The target is an anti-sigma factor from an unclassified Bosea.

Target sequence: MTGSARDTLLARDLLSAHLRSLQQESPIQVASSDAHTVKPWFAGKVDFSPEVRDLAAQGYPLLGGRLDTIAGRRVGVLVYKRRLHLINVFAWASDAPDTAPALTKRNGYNLLSWTRGGVVYTAVSDLDGDELKQLSQML

Starting minibinder sequence: PPPRYSLLLLRVLLPIDEAELRQIRERLAAGDLSPRERAEDEKLERELEAAIARTRQQIAEQQ

Folding the sequences together gives this model.
């Protein structure tokens, strides 16, 4: 079951990147001062166009975006906030078909993965899993 | 201890936290919260006040 072993290693890498971002001076490299700043900032830096929406009116303000490395590949990251929780939404291009969100729990953190429009998203946070699912439905 | 944040992050966080604090204070003033909801909002109010104060302090230190 190579998919399951790869998923386990991927989850470890995503969680490690999330935890590392909490200890740094900033989890963002581009600020979400307006929504059209973050999406075009990714142009030329990643090989896909992530869905970028400021969801502040729904209680999930977008802080900004950054680049990161997951399993040796460059990925985009959208950084949201819910109450006092930071949410990293890792995003990369994929040939996989669209999937419903799938939740995994690891070391007190929730990892929620879905594929939509040729992009894999994984939201990582210590936020409640149902609230992470709400975010995924609004992106 | 929480990290020393960059000006980039601090300038994004401050208006977000201030807006949320304003909304919490409006809910508390409206008077239609259950005792549990009120206690939760009062706790979040205190936490946001502390976070805003720290954010303002860090901005001042970096200018």
């Amino acid at each position: 079951m190579t998919g399951s072993a790869r998923d386990t290693l991927l989850a470890r890498d995503l969680l490690s990147a999330h935890l590392r971002s909490l200890q740094q001076e900033s989890p963002i490299q581009v600020a979400s001062s307006d929504a059209h700043t973050v999406k075009p900032w990714f142009a030329g830096k990643v090989d896909f166009s992530p869905e970028v929406r400021d969801l502040a009116a729904q209680g999930y303000p977008l802080l900004g975006g950054r680049l990161d490395t997951i399993a040796g590949r460059r990925v985009g990251v959208l950084v949201y906030k819910r109450r006092l929780h930071l949410i990293n939404v890792f995003a990369w291009a994929s040939d996989a078909p669209d999937t419903a969100p799938a939740l995994t729990k690891r070391n007190g953190y929730n990892l929620l993965s879905w594929t939509r429009g040729g992009v894999v998203y994984t939201a990582v946070s210590d936020l409640d899993g149902d609230e992470l699912k709400q975010l995924s439905q609004m992106l | 201890p929480p990290p020393r944040y960059s000006l980039l992050l601090l300038r994004v966080l401050l208006p977000i936290d201030e807006a949320e604090l304003r909304q919490i204070r409006e809910r508390l003033a409206a008077g239609d919260l259950s005792p549990r909801e009120r206690a939760e909002d009062e706790k979040l109010e205190r936490e946001l006040e502390a976070a805003i104060a720290r954010t303002r302090q860090q901005i001042a230190e970096q200018q």

All structures and effects on binding described here come from computation, not from experiment.

The first variant, Arg4Met+Tyr5Asp, alters the binder's N-terminal loop, where Tyr5 packs against target Glu25 and Arg4 only grazes it. This variant shows poorer predicted binding, and the starting design remains the reference, the best design so far. No reliable bound structure emerges. Removing a positive charge and adding a negative one beside a glutamate may be unfavorable.

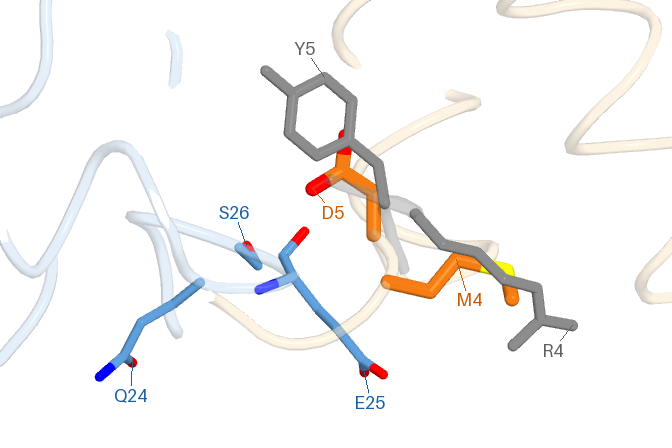
Arg4Met+Tyr5Asp laid onto the earlier pose near target Gln24, Glu25 and Ser26, with old side chains gray, new ones orange and target residues blue. Dashes in these pictures mark polar contacts in a single prediction; the text follows the consensus of the predictions, so the two can differ.

Leu9, in the binder's first helix, rests on the target loop residues Ser26, Pro27 and Ile28. Leu9Phe appears highly beneficial to predicted binding and becomes the reference. The ring keeps these contacts and also reaches Leu63 on a target strand, probably filling the hydrophobic site more completely. Elsewhere, binder Glu20 gains a salt bridge to target Lys81 and binder Pro3 meets target Gln24, while binder Leu8 and Leu13 give up some packing.

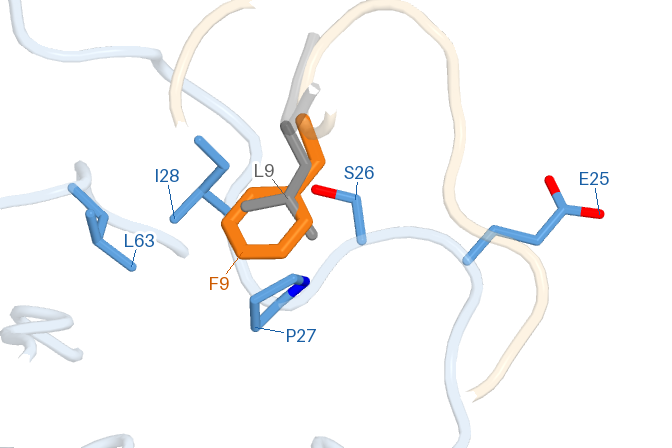
Leu9Phe with target Glu25, Ser26, Pro27, Ile28 and Leu63.

Tyr5Ala+Leu13Gly trims two binder side chains: Tyr5, which lies against target Glu25, and Leu13, which lies against target Lys81 from the first helix. Set against the reference, the variant is computed to be far worse, and it has no dependable placement on the target. Both replacements remove packing surface, and glycine also tends to destabilize helices, so either could be responsible.

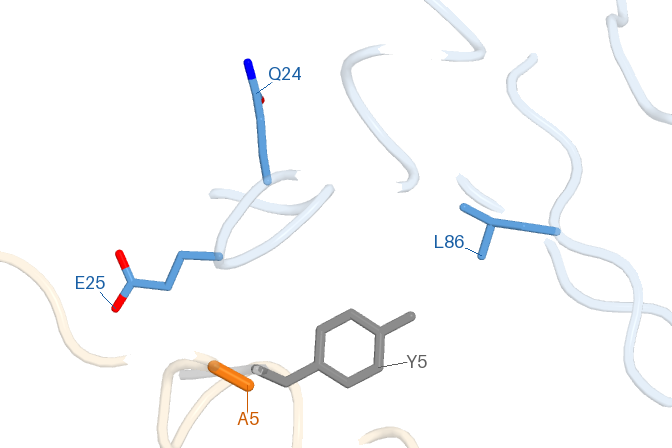
Tyr5Ala with target Gln24, Glu25 and Leu86.

In Ser6His+Leu44Met, the outgoing loop serine makes a backbone-to-backbone hydrogen bond with target Glu25, and the leucine, in the second helix, packs on target Arg83 and Leu84. The variant is predicted to associate less readily than the reference. His6 preserves the hydrogen bond and adds packing on Glu25, while Met44 keeps both of leucine's partners. The contacts therefore do not explain the decline.

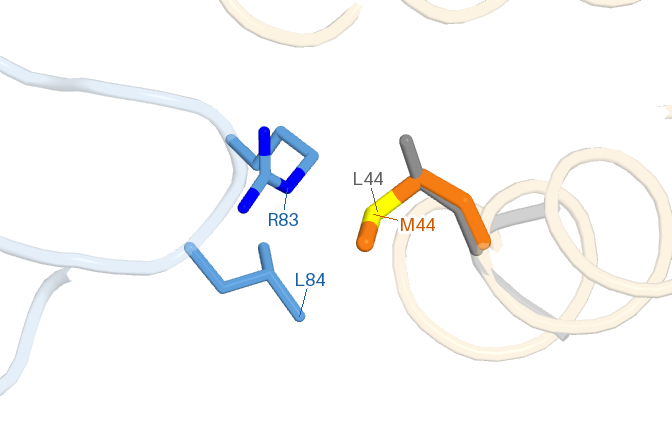
Leu44Met with target Arg83 and Leu84.

Phe9Gln puts an amide in place of the ring that spans target Ser26, Pro27, Ile28 and Leu63. In comparison to the reference, this binder shows a large loss of predicted affinity. No credible complex is obtained, presumably because a flexible polar side chain is a poor substitute on a largely nonpolar surface.

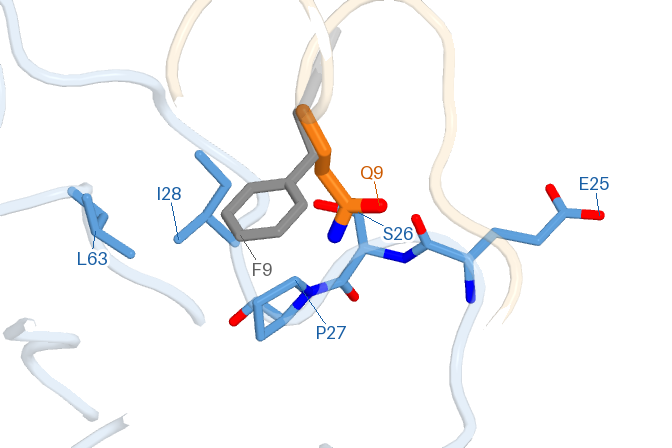
Phe9Gln laid onto the earlier pose, with target Glu25, Ser26, Pro27, Ile28 and Leu63.

Tyr5Gln+Glu20Asp changes both the binder tyrosine on target Glu25 and the first-helix glutamate paired with target Lys81. Its effect is to reduce predicted binding sharply. Gln5 only brushes target Gln24 and Glu25, and Asp20 loses the salt bridge, barely reaching target Arg83. Binder Phe9 also parts from target Leu63, and binder Pro3 from target Gln24. Both replaced positions lose contact, so this variant cannot apportion the cost.

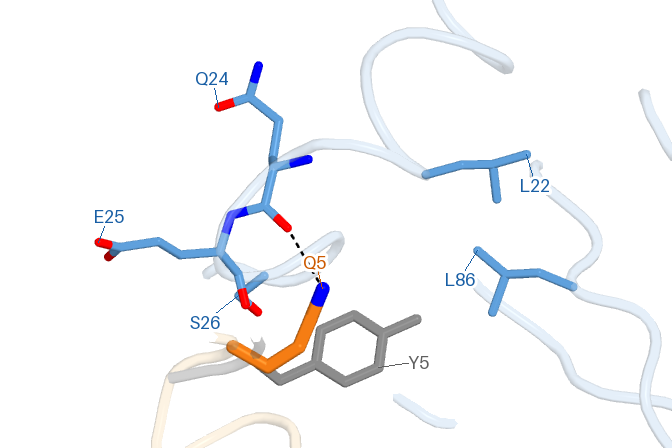
Tyr5Gln with target Leu22, Gln24, Glu25, Ser26 and Leu86.

Leu13Ala+Leu44Asn replaces a leucine in each binder helix, one touching target Lys81 and the other target Arg83 and Leu84. The variant shows much poorer binding in the model, and its position on the target is uncertain. Shrinking one hydrophobic side chain and making the other polar probably removes too much nonpolar surface.

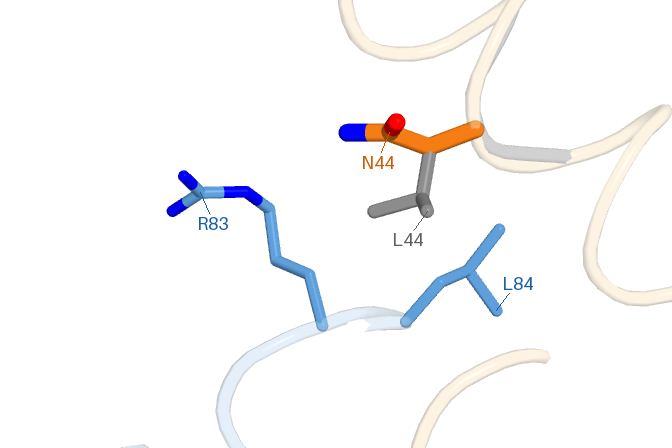
Leu44Asn laid onto the earlier pose, with target Arg83 and Leu84.

Leu44Ile exchanges the leucine on target Arg83 and Leu84 for its isomer. The replacement appears detrimental to predicted binding. Ile44 retains Arg83 but misses Leu84; farther away, binder Val12 loses target Ala31 and Leu63, and binder Pro3 loses target Gln24. Isoleucine branches closer to the backbone than leucine does, so shape seems to matter here as well as hydrophobicity.

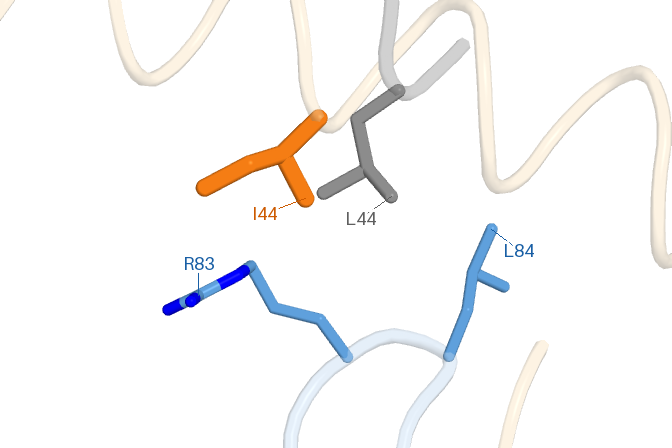
Leu44Ile with target Arg83 and Leu84.

Leu13Pro+Glu20Ala affects two binder residues that engage target Lys81, the leucine by packing and the glutamate by charge. The computed comparison puts this variant far below the reference, with no trustworthy bound arrangement. Proline lacks the backbone NH needed within a helix, and alanine cannot form a salt bridge. Either defect might suffice.

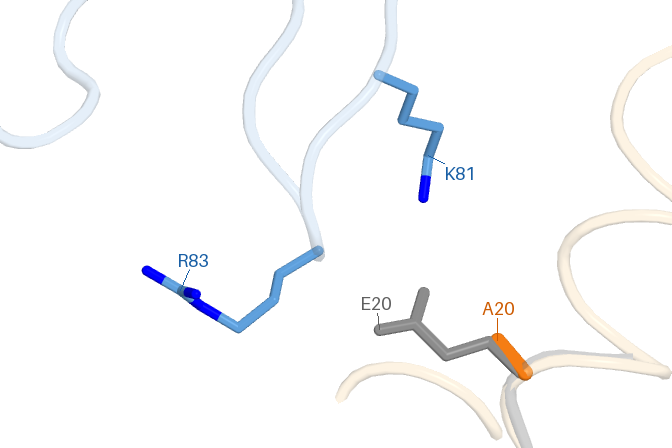
Glu20Ala laid onto the earlier pose, with target Lys81 and Arg83.

Glu20Asp, now on its own, shortens the binder's salt-bridge partner for target Lys81 by one methylene group. The variant is expected to associate far less readily than the reference. Asp20 makes only marginal contact with target Arg83, and binder Val12 loses target Ala31. Since the charge is conserved, insufficient reach is the likely cause. This replacement alone could account for the result with Tyr5Gln+Glu20Asp.

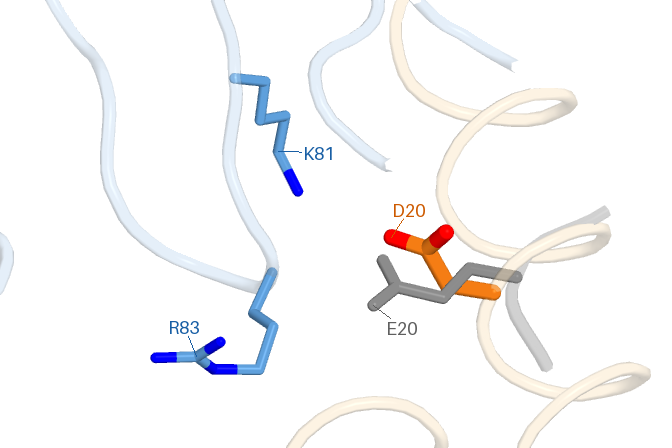
Glu20Asp with target Lys81 and Arg83.

Leu13His introduces an imidazole ring where the binder's leucine packs on target Lys81. Relative to the reference, the binder shows a large loss of modelled affinity. His13 still touches Lys81, and only the distant contact between binder Pro3 and target Gln24 disappears, so the contacts explain little. A polar ring may be ill suited to the hydrocarbon stem of the lysine.

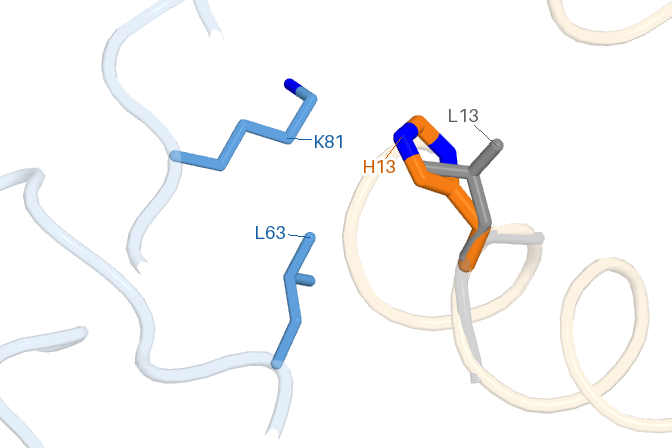
Leu13His with target Leu63 and Lys81.

Asp17Tyr+Gln23Glu alters two residues of the binder's first helix: Asp17 forms a salt bridge with target Lys81, whereas Gln23 has no steady partner. Together the replacements boost predicted binding, and the variant becomes the reference. Tyr17 packs on Lys81 and Glu23 stays clear of the target, although binder Leu13 loosens from Lys81 and binder Leu48 from target Leu84. With binder Glu20 available to pair with the lysine, a ring may be more useful than a second carboxylate, but the two replacements are not tested separately.

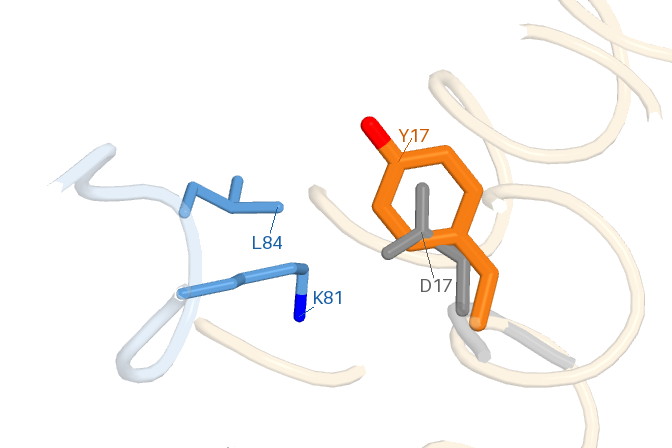
Asp17Tyr with target Lys81 and Leu84.

Leu13Ile+Ile16Ala changes neighboring turns of the same helix. Leu13 now only skims target Leu63 and Lys81, while Ile16 packs on target Pro61. The variant shows better predicted binding and is carried forward as the reference. Ile13 packs on both Leu63 and Lys81, and Ala16 contacts Lys81 instead of Pro61. Binder Phe9 additionally reaches target Leu86, and binder Leu8 gains target Ile28 and Gln29. Less bulk at position 16 may let the helix settle more snugly, though this pair alone cannot establish that.

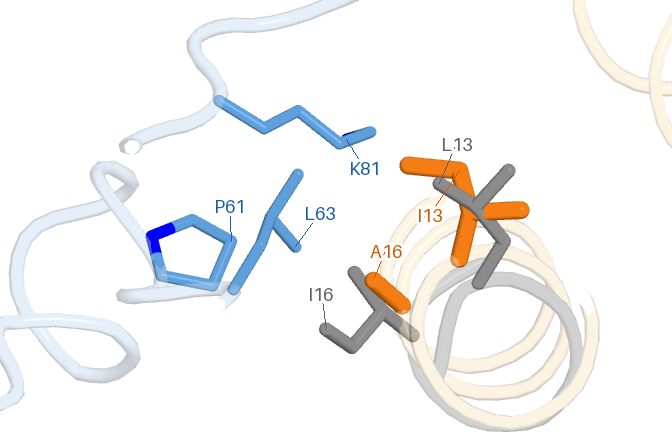
Leu13Ile+Ile16Ala with target Pro61, Leu63 and Lys81.

Ala16Ser+Thr55Ser adds a hydroxyl to the alanine against target Lys81 and trims a second-helix threonine that has no lasting target contact. The pair appears essentially inconsequential for predicted binding, and the reference stands. Ser16 hydrogen-bonds to Lys81, and Ser55 remains uninvolved. The new bond may be offset by lost packing, as binder Tyr5, Phe9 and Val12 release target Glu25, Leu86 and Ile28, respectively.

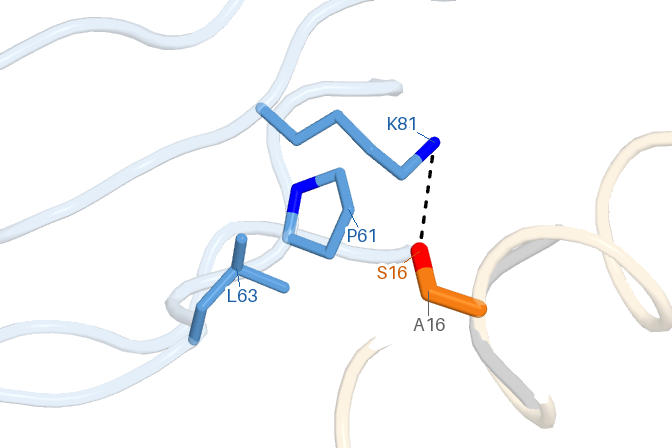
Ala16Ser with target Pro61, Leu63 and Lys81.

Val12Pro+Ala16Ser combines the same replacement beside target Lys81 with a change to the first-helix valine that packs on target Ile28, Ala31 and Leu63. Compared with the reference, it is computed to be worse. Ser16 again bonds to Lys81, but Pro12 has only glancing contact with the valine's three partners. Because serine was tolerated in the preceding variant, proline is the likelier cause, perhaps through distortion of the helix.

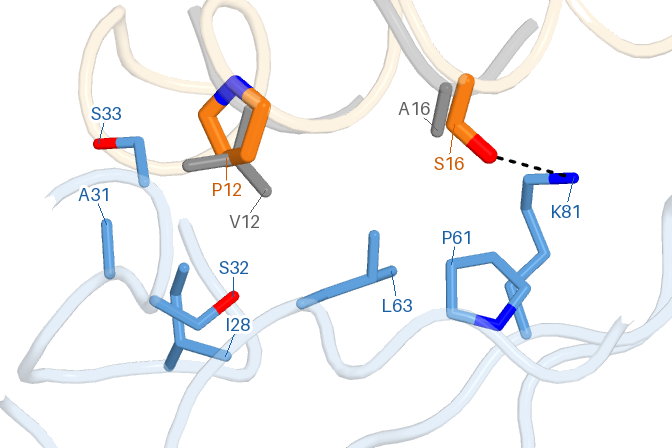
Val12Pro+Ala16Ser with target Ile28, Ala31, Ser32, Ser33, Pro61, Leu63 and Lys81.

Ala16Gly removes the methyl group that the binder presents to target Lys81. The variant is predicted to associate much less readily than the reference, and no bound geometry can be assigned with confidence. Smaller is evidently not always better: glycine offers no side chain for packing and probably makes the helix less stable.

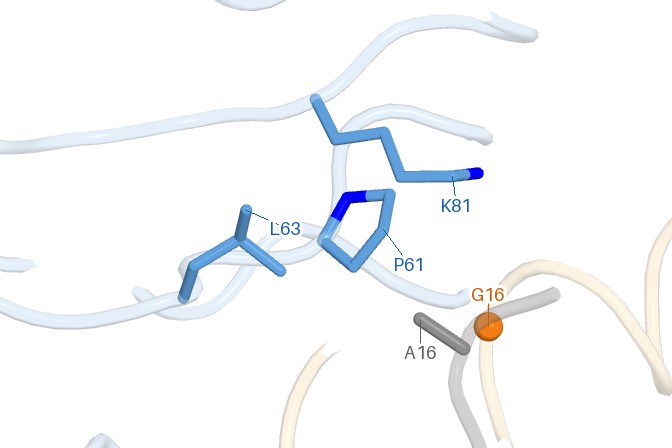
Ala16Gly with target Pro61, Leu63 and Lys81.

Phe9Lys places a positive charge where the binder's ring contacts target Ser26, Pro27, Ile28, Leu63 and Leu86. Against the reference, this binder shows a large loss of predicted affinity and yields no reliable complex. As with glutamine, the likely problem is the loss of a broad nonpolar face, here compounded by the cost of burying a charge.

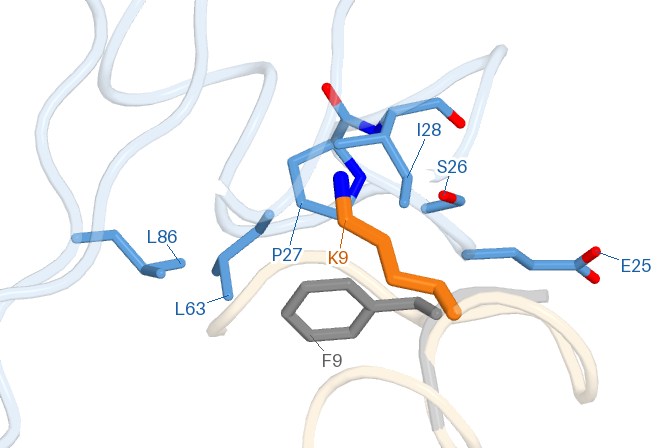
Phe9Lys laid onto the earlier pose, with target Glu25, Ser26, Pro27, Ile28, Leu63 and Leu86.

Val12Pro+Ile13Leu replaces adjacent binder residues, the valine on target Ile28, Ala31 and Leu63 and the isoleucine on target Leu63 and Lys81. The net effect is to reduce predicted binding. Pro12 holds Ala31 and Leu63 but loses Ile28, and Leu13 scarcely meets its two partners, although binder Ala16 gains target Pro61. Proline is common to this variant and Val12Pro+Ala16Ser, which again suggests that it fits the helix poorly.

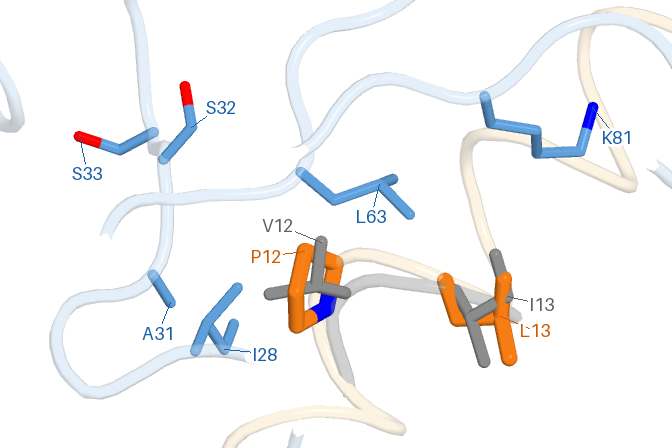
Val12Pro+Ile13Leu with target Ile28, Ala31, Ser32, Ser33, Leu63 and Lys81.

Ile13Leu alone restores the original residue in place of the isoleucine that packs on target Leu63 and Lys81. The variant shows about the same predicted binding, and the reference is retained. Leu13 touches both partners only lightly and binder Leu44 loses target Leu84, apparently at little cost. This result points to Ile16Ala as the main source of the gain in Leu13Ile+Ile16Ala, and to proline as the liability in Val12Pro+Ile13Leu.

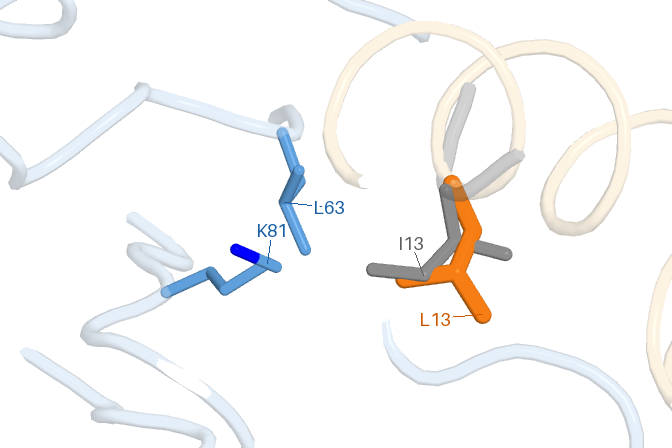
Ile13Leu with target Leu63 and Lys81.

The best design overall carries Leu9Phe+Leu13Ile+Ile16Ala+Asp17Tyr+Gln23Glu. It is predicted to bind far better than the starting design, and its interface is modelled with confidence.

Final sequence: PPPRYSLLFLRVILPAYEAELREIRERLAAGDLSPRERAEDEKLERELEAAIARTRQQIAEQQ

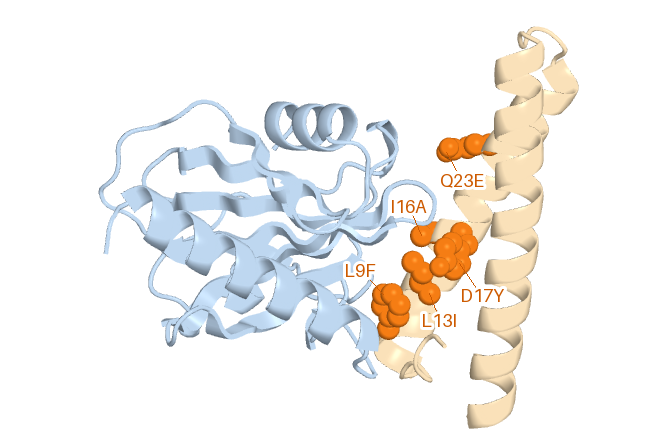
The whole final complex, with the target pale blue, the binder pale orange and the side chains that differ from the start as orange spheres.

The predictions favor a binder whose first helix covers the hydrophobic patch around target Ile28 and Leu63 and surrounds target Lys81. At the patch, binder position 9 does best with phenylalanine, an aromatic ring that extends from target Ser26 and Pro27 to Leu63 and Leu86. Valine at position 12 adds packing beside it. Around Lys81, the preferred binder residues are isoleucine or leucine at 13, a small side chain at 16 (alanine, with serine apparently tolerated), and glutamate at 20, long enough to form the salt bridge. Tyrosine at 17 packs on target Lys81 and Leu84, though its benefit is seen only together with Gln23Glu.

On the flanks, the models favor leucine at binder position 44 against target Arg83 and Leu84, with binder Glu47 and Leu48 also meeting Leu84. The N-terminal loop holds target Glu25 through the Ser6 backbone and the Tyr5 ring. Every variant lacking that tyrosine is predicted to bind less well, but each also carries another replacement.

The computed results argue against glutamine or lysine at 9, histidine at 13, aspartate at 20, isoleucine at 44, and glycine or, probably, a side chain as bulky as isoleucine at 16. Proline or glycine within the contacting part of the first helix is disfavored wherever it is tried.